Engineer: The target is the Activator of Hsp90 ATPase homologue 1/2-like C-terminal domain-containing protein from Cryptosporidium: MTTISSKAYFRVPPSILYQSMLDERELTRLALGSPCKMDASIGGKFSLYNNYVEGEIEYLEPSRKIVQKWRCNSWKPDVYSKVTIEFLDIIGETDCTEIVLKQTSIPSLDKFGNPGCSDQCLIGWESNFWDRFEKVLGYPRLK

The starting binder is an antibody Fv: VH: DVQLQQSGAELVRPGASVKLSCKASGYSFTNHAMHWVKQTPVHGLEWIGAINPDTDYTAYSQKFKGKATKTADKSSSTAYMELRSLTSEDSAVYYCTILDPYWNYFLYWGQGTLVTVSS VL: DIVMTQSPKSMSMSVGERVTLSCKASENINRMLSWYQQKPEQSPKLLIYGATNRHTGVPDRFTGSGSATDFTLTLSSVQAEDLADYYCGQAQVPPATFGAGTKLELK

Backbone model:
Amino acid sequence: MTTISSKAYFRVPPSILYQSMLDERELTRLALGSPCKMDASIGGKFSLYNNYVEGEIEYLEPSRKIVQKWRCNSWKPDVYSKVTIEFLDIIGETDCTEIVLKQTSIPSLDKFGNPGCSDQCLIGWESNFWDRFEKVLGYPRLK
Amino acid sequence: DVQLQQSGAELVRPGASVKLSCKASGYSFTNHAMHWVKQTPVHGLEWIGAINPDTDYTAYSQKFKGKATKTADKSSSTAYMELRSLTSEDSAVYYCTILDPYWNYFLYWGQGTLVTVSS
Amino acid sequence: DIVMTQSPKSMSMSVGERVTLSCKASENINRMLSWYQQKPEQSPKLLIYGATNRHTGVPDRFTGSGSATDFTLTLSSVQAEDLADYYCGQAQVPPATFGAGTKLELK
Repeated sequence: MTTISSKAYFRVPPSILYQSMLDERELTRLALGSPCKMDASIGGKFSLYNNYVEGEIEYLEPSRKIVQKWRCNSWKPDVYSKVTIEFLDIIGETDCTEIVLKQTSIPSLDKFGNPGCSDQCLIGWESNFWDRFEKVLGYPRLK
Repeated sequence: DVQLQQSGAELVRPGASVKLSCKASGYSFTNHAMHWVKQTPVHGLEWIGAINPDTDYTAYSQKFKGKATKTADKSSSTAYMELRSLTSEDSAVYYCTILDPYWNYFLYWGQGTLVTVSS
Repeated sequence: DIVMTQSPKSMSMSVGERVTLSCKASENINRMLSWYQQKPEQSPKLLIYGATNRHTGVPDRFTGSGSATDFTLTLSSVQAEDLADYYCGQAQVPPATFGAGTKLELK
């Protein structure tokens, strides 16, 4: 079991990024039309990237925090990580957000015995979420 | 076994329209967006756009806006692409294809439909 | 749009030779690069995804490497059946874009 962290910075308010993580239509745009389902409530289930990612929402703090059970379909059945996503103001800036993601309990091996589940998650958050927030949804990314 | 079966070759005149089809089998049709790719010797492989048959999501490359219209019929598991106002520049092989949404590659491809626009 | 630049445009070789094909992306695409093989009158066939992962059934003489903007496809010992066009492509950032291809021919 491993832990990863991922961060990204945007020139949009926390409420916008928070909503984009929970809006089924925006998630579908982010995935270039791949099916996404999102029940954006505590206990609500989700499926992203045509069920390549699935999970359940454990906690919501509007515009500030999402906690979810989260897995890739390549993991052994019923193996979940815990993802905590925080949407923080940037000190000295208006309408900017620092996204802080922490993911714990990532399995060491997938269901085929291959290593690299933590790298898969890191690459996925950067490529399929943060970069696409800018490149697909138009949210200016800060360095 | 995922299969994408495309309609047969088309010989059409400039200014006409053509509607290409792509019948999907071996998966649930609404579980994947359908992508279309044009291939010519001059420009190589060019992505045209995508349609999700379940959510009305569509996307078009800027180059193909106004040229191509994509639709889908869930009851027949068939995606369509209509090309209008055809010119010789539209002569190409057209593929339907499915993207792996996590690793972002095109895995399943139709056999291609040759469109020839001639006067 | 992300421009994918492949080199060389073509190359002639003998069976058994080692071949390296280059693909450069105009922007950082992390490891989200794919390689395709296309034989005459056929649709493209996936070889490599995620820059380095062989698709099921692809011989281990095919090796992908690179990240960010610079990627290579290496054939350790070319076989007659490997004569084809080879394309790199990305679909991380719309529009999806492909290189112009490298044609591999026998001497």

How does it sit?

Analyst: All structures and effects here are computed, not measured. H: and L: mark the binder's heavy and light chains, unprefixed residues are the target's, and numbering is sequential along each chain. The first two heavy-chain loops meet the stretch around G33, plus K37 and N50, while CDR-H3 reaches Y49, Y52 and N128. The light chain lies along the helical surface from I123 to K135.

Engineer: H:H35, in CDR-H1, grazes L32. Should I expect H:H35L to leave binding intact, or change it?

Analyst: Change it, for the worse, by prediction. No reliable pose emerges, and that faint contact doesn't explain the loss.

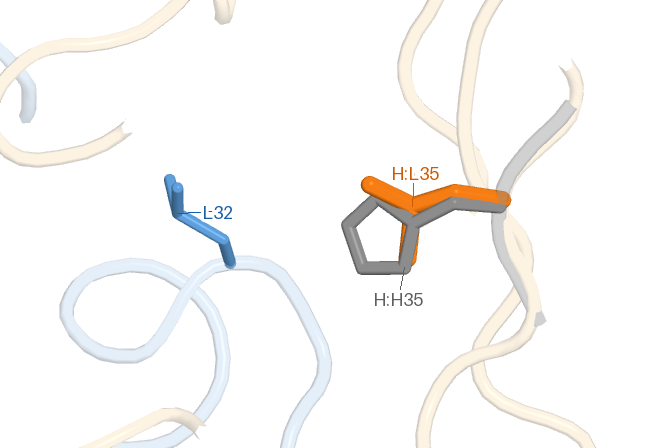
H:H35L beside target L32, overlaid on the earlier pose, with the old side chain gray, the new one orange and target residues blue. Throughout, dashed lines are the polar contacts of just the one model drawn; only those that persist from model to model count as bonds in the text.

Engineer: The H:N31 backbone hydrogen-bonds to N50, and L:E27 forms a salt bridge with K135. Would you expect H:N31T with L:E27F to help engagement?

Analyst: No, they are predicted to hinder it greatly. The pose is uncertain. Phenylalanine cannot keep the salt bridge, which may matter, but either substitution could be responsible.

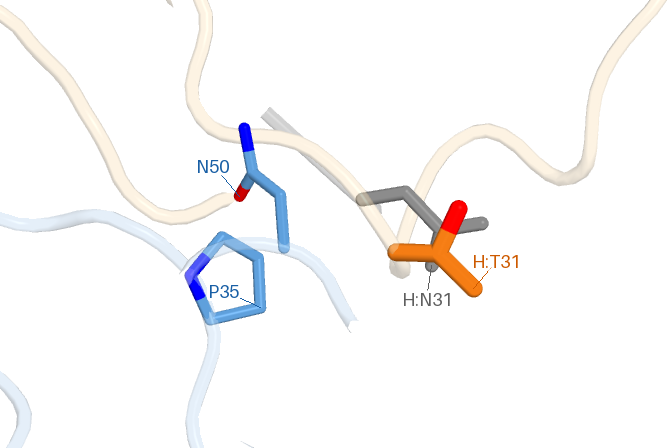
H:N31T with target P35 and N50.

Engineer: H:P101, in CDR-H3, rests against S34 and Y49. I'm thinking about H:P101Y. Worth it?

Analyst: Probably not; binding is predicted to fall sharply. The binder has no dependable placement. Proline may shape the loop to fit a space too tight for tyrosine.

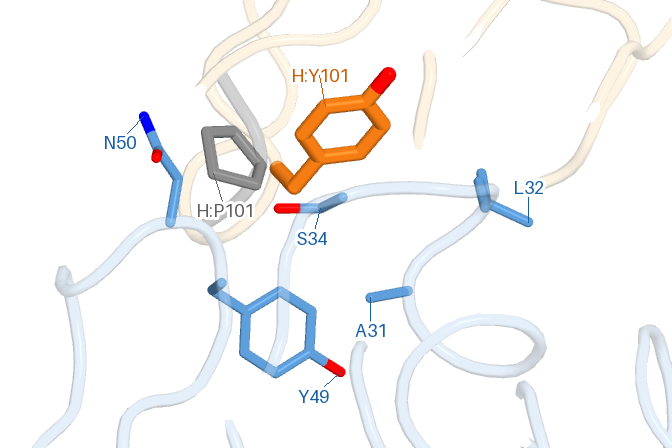
H:P101Y with target L32, S34, Y49 and N50.

Engineer: H:D54, in CDR-H2, forms a salt bridge with K37. Can I order H:D54H without worrying about losing binding?

Analyst: No, predicted binding drops steeply. The pose is unresolved, though a mostly neutral, bulkier histidine plausibly suits this lysine less well.

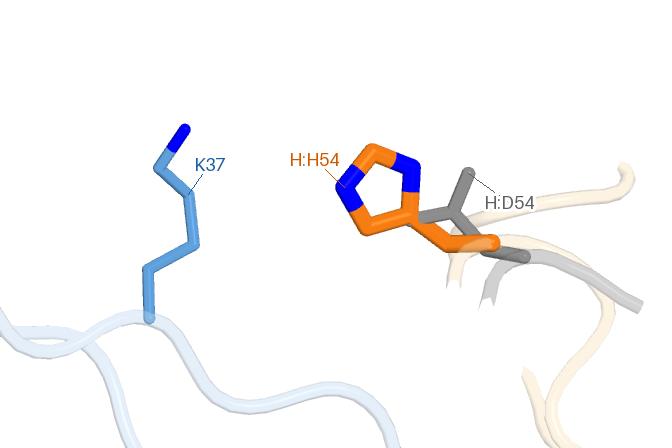
H:D54H with target K37.

Engineer: H:W103 hydrogen-bonds to Y52, L:N30 does so to S127 and D131, and L:V93 touches K135. How do H:W103Y, L:N30A and L:V93W together affect the thermodynamic favourability of binding?

Analyst: It goes far down in the prediction. No trustworthy pose results. Lost hydrogen bonds or added bulk could contribute, but this round cannot separate them.

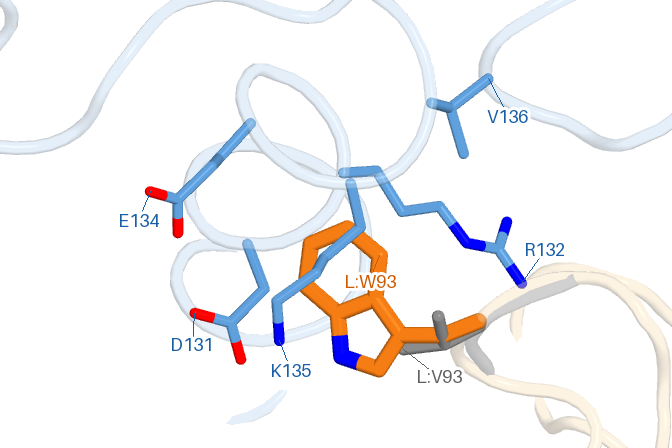
L:V93W overlaid on the earlier pose, with target D131, R132, K135 and V136.

Engineer: Still on the starting design, L:N30 in CDR-L1 bonds to S127 and D131. Should I expect L:N30Y to leave binding intact, or change it?

Analyst: Change it, for the better, by prediction, making this the best design so far. Tyrosine lies across E126, S127 and D131 and hydrogen-bonds to E126, so broader coverage of the helix probably helps. Elsewhere, H:L99 gains L32, H:Y57 loses T28, and H:Y102 loses Q120 and G124.

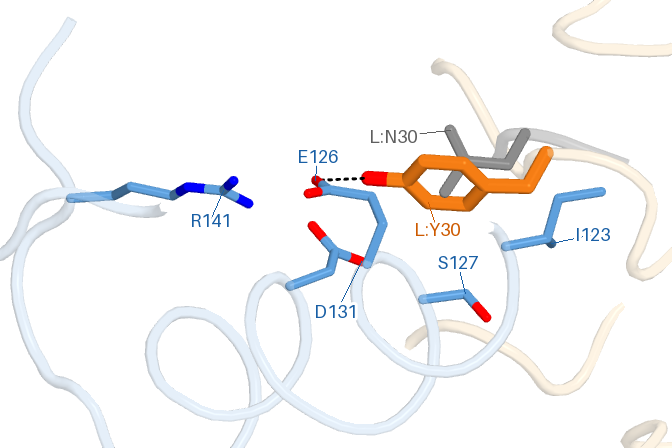
L:N30Y with target E126, S127 and D131.

Engineer: H:Y102 sits against Y49, Y52 and V53, its backbone bonding to N128. The L:A91 backbone bonds to R132. Would you expect H:Y102N with L:A91W to help engagement?

Analyst: No, modelled engagement suffers badly. Asparagine hydrogen-bonds to Y52 and Q120, and tryptophan reaches L32, but several heavy-chain contacts along L32 to S34 vanish. The pair may unseat neighbouring residues.

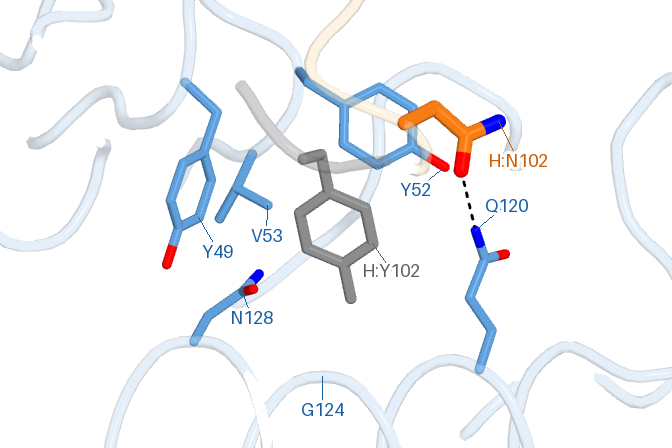
H:Y102N with target Y49, Y52, V53, Q120 and N128.

Engineer: L:Y30 covers E126, S127 and D131. I'm thinking about L:Y30E. Worth it?

Analyst: Probably not; a large fall in binding is predicted. There is no credible pose, but E126 and D131 would likely repel another carboxylate.

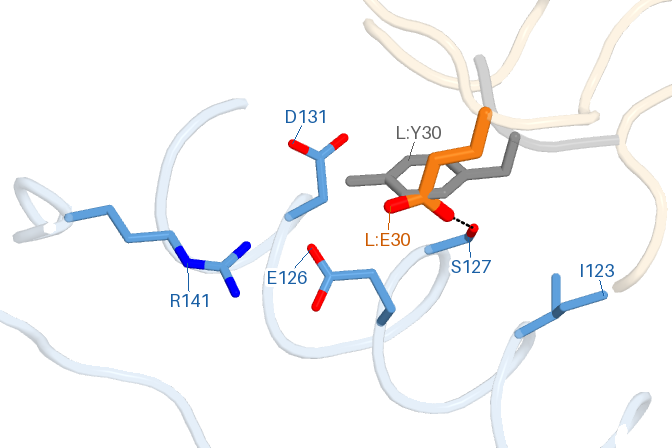
L:Y30E with target E126, S127 and D131.

Engineer: H:T55, in CDR-H2, has no lasting target contact. Can I order H:T55V without risking binding?

Analyst: Yes, binding is expected to improve, and the substitution carries forward. Valine meets T28, G33 and P35. Trading a hydroxyl for a methyl probably suits this fairly nonpolar patch.

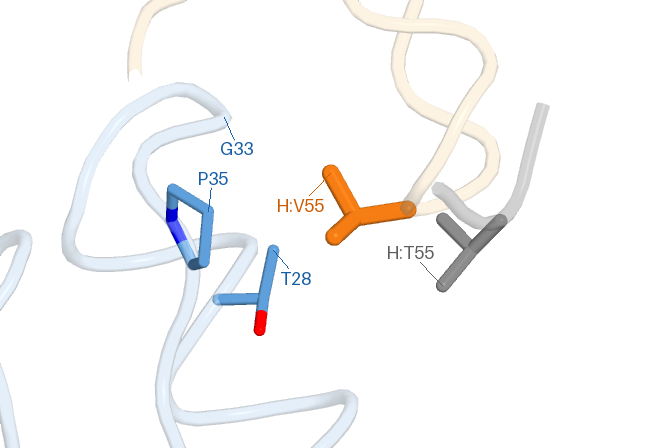
H:T55V with target T28, G33 and P35.

Engineer: H:Y57 touches L32 and G33, while H:Y102 retains Y49, Y52, V53 and its bond to N128. How do H:Y57W and H:Y102P affect the favourability of binding?

Analyst: It goes up in the prediction, so both join the best design so far. Tryptophan adds R29, and proline nestles against Y49 and Y52. H:D54 regains its K37 salt bridge, though H:V55 loses T28 and P35. A larger ring or a stiffer loop could explain the gain.

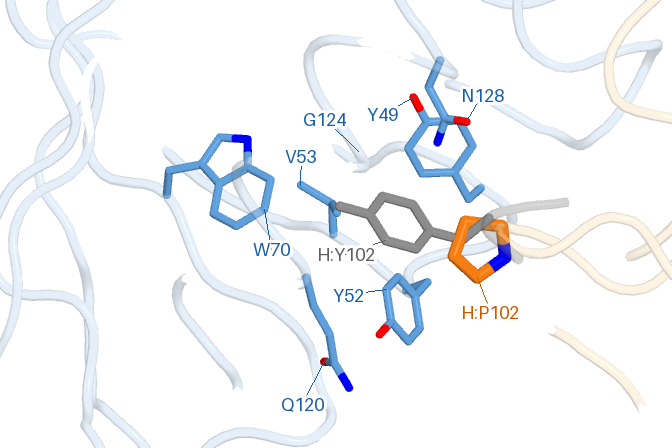
H:Y102P with target Y49, Y52, V53 and N128.

Engineer: H:W57 lies against R29, L32 and G33. Should I expect the reversal, H:W57Y, to leave binding intact, or change it?

Analyst: Leave it about intact, by prediction, so H:W57 stays. Tyrosine touches the same residues, and the tie points to H:Y102P as the source of the previous gain. H:V55 recovers T28 and P35 while the K37 bridge lapses, so that bridge alone may not explain H:D54H.

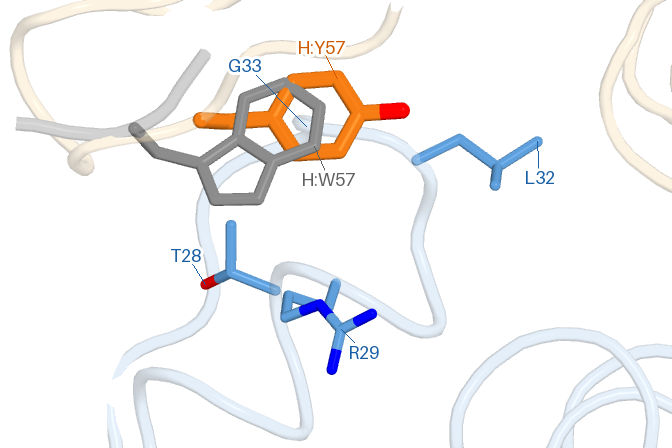
H:W57Y with target R29, L32 and G33.

Engineer: H:P102 contacts Y49 and Y52. Would you expect H:P102A to help engagement?

Analyst: No, it is predicted to hinder it. Alanine keeps Y52 but loses Y49. Proline's ring probably supplies both nonpolar surface and backbone restraint.

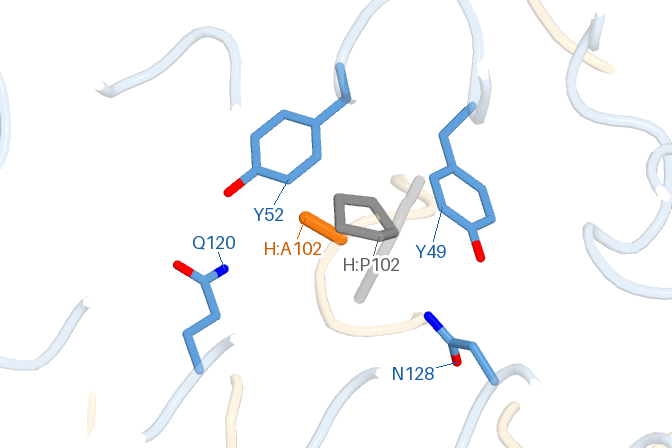
H:P102A with target Y49 and Y52.

Engineer: H:N31 leans on N50 and bonds to it through the backbone. I'm thinking about H:N31D. Worth it?

Analyst: Not for binding; little change is expected, and H:N31 stays. Aspartate makes the same contacts, presumably because its shape is similar and the bond uses the backbone.

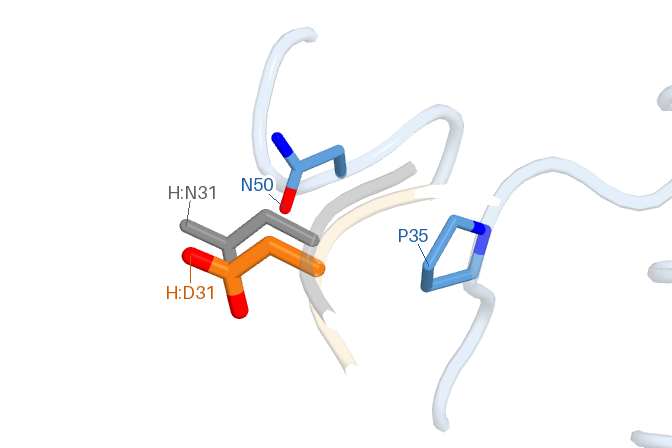
H:N31D with target P35 and N50.

Engineer: L:M32, in CDR-L1, only brushes S127, N128 and R132. Can I order L:M32Y without worrying about binding?

Analyst: No, predicted binding drops sharply. Tyrosine touches I123 and hydrogen-bonds to S127, but L:Y30 loses its E126 bond and H:P101 loses S34. The rigid ring may displace better interactions.

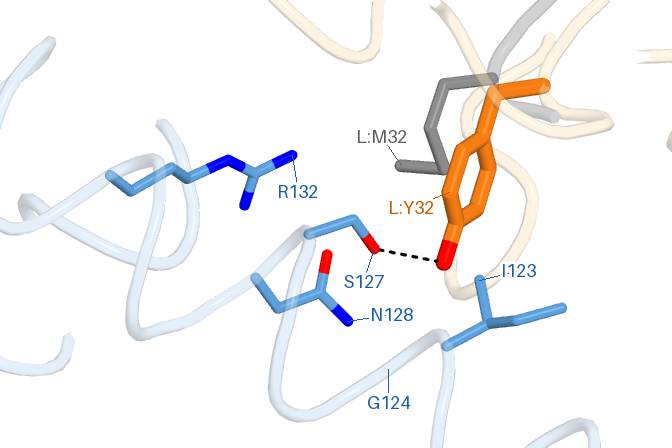
L:M32Y with target I123, S127, N128 and R132.

Engineer: L:Y30 hydrogen-bonds to E126 and spans S127 and D131. How does L:Y30Q affect the favourability of binding?

Analyst: It goes down in the prediction. Glutamine hydrogen-bonds to S127, which apparently cannot replace the ring's broad contact and reach to E126.

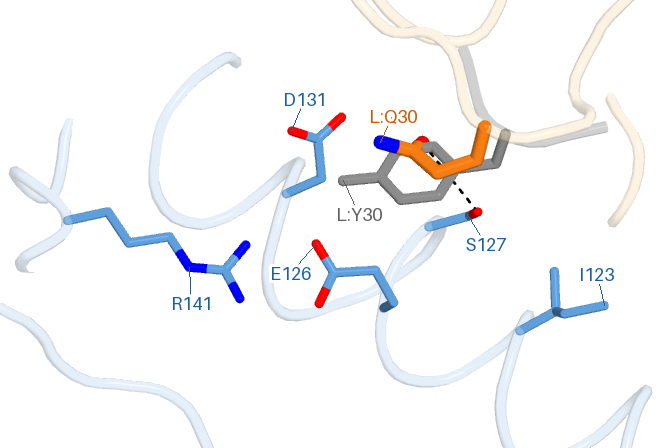
L:Y30Q with target E126, S127 and D131.

Engineer: H:W103 now just grazes Q120, L:M32 brushes S127, N128 and R132, and L:P94 in CDR-L3 contacts L32 and V136. Should I expect H:W103E, L:M32K and L:P94L to leave binding intact, or change it?

Analyst: Change it, for the better, by prediction, and all three carry forward. Glutamate makes no stable contact, leucine keeps L32, and lysine hydrogen-bonds to S127 and N128 despite the like charge of nearby R132. A flexible donor may suit that spot, but no substitution can be credited alone.

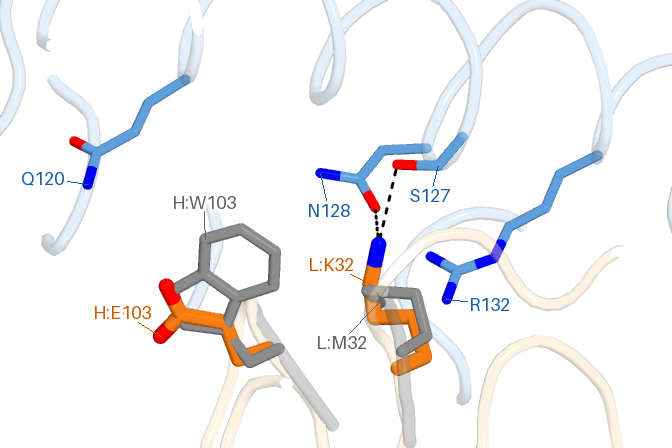
L:M32K and H:W103E with target Q120, S127, N128 and R132.

Engineer: H:N52, in CDR-H2, bonds to the G33 backbone, and L:Y30 now bonds to E126 and D131. Would you expect H:N52R with L:Y30R to help engagement?

Analyst: No, they are predicted to hinder it. H:R52 bonds to the G33 and S34 backbones, and L:R30 forms salt bridges with E126 and D131 but approaches R141. Meanwhile H:N31 loses N50 and H:D54 loses K37. Those losses, or repulsion from R141, may outweigh the new bonds; either substitution could be at fault.

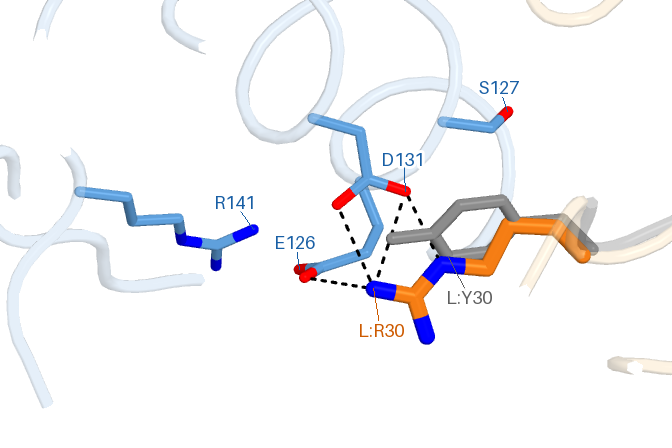
L:Y30R with target E126, S127, D131 and R141.

Engineer: Which design is best overall?

Analyst: The one carrying H:T55V, H:Y57W, H:Y102P, H:W103E, L:N30Y, L:M32K and L:P94L. Its interface is confidently modelled, and it is predicted to bind far better than the start: VH: DVQLQQSGAELVRPGASVKLSCKASGYSFTNHAMHWVKQTPVHGLEWIGAINPDVDWTAYSQKFKGKATKTADKSSSTAYMELRSLTSEDSAVYYCTILDPPENYFLYWGQGTLVTVSS VL: DIVMTQSPKSMSMSVGERVTLSCKASENIYRKLSWYQQKPEQSPKLLIYGATNRHTGVPDRFTGSGSATDFTLTLSSVQAEDLADYYCGQAQVLPATFGAGTKLELK

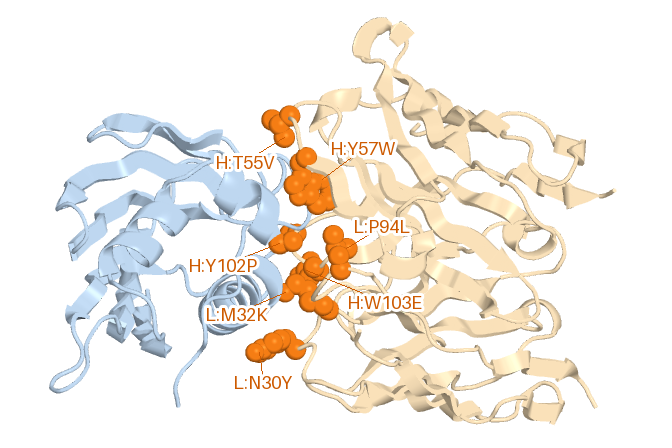
The final complex, with the target pale blue, the binder pale orange and side chains that differ from the start as orange spheres.

Engineer: What does this target want from a binder?

Analyst: Along the helix, the predictions favor L:Y30, an aromatic ring with a polar tip, over asparagine, glutamine or glutamate. L:K32 and L:Q92 add hydrogen bonds, and L:E27 pairs with K135, although the lysine substitution is supported only together with H:E103 and L:L94.

On the heavy chain, they favor compact prolines at H:101 and H:102 against S34, Y49 and Y52, a small nonpolar residue at H:55, and aspartate at H:54 facing K37. Tyrosine or tryptophan serves at H:57, and asparagine or aspartate at H:31.

They disfavor negative charge at L:30, tyrosine's bulk at H:101 or L:32, histidine at H:54 and leucine at H:35. New bonds at one residue can come with lost contacts elsewhere, so the predictions favor substitutions that fit the interface as a whole.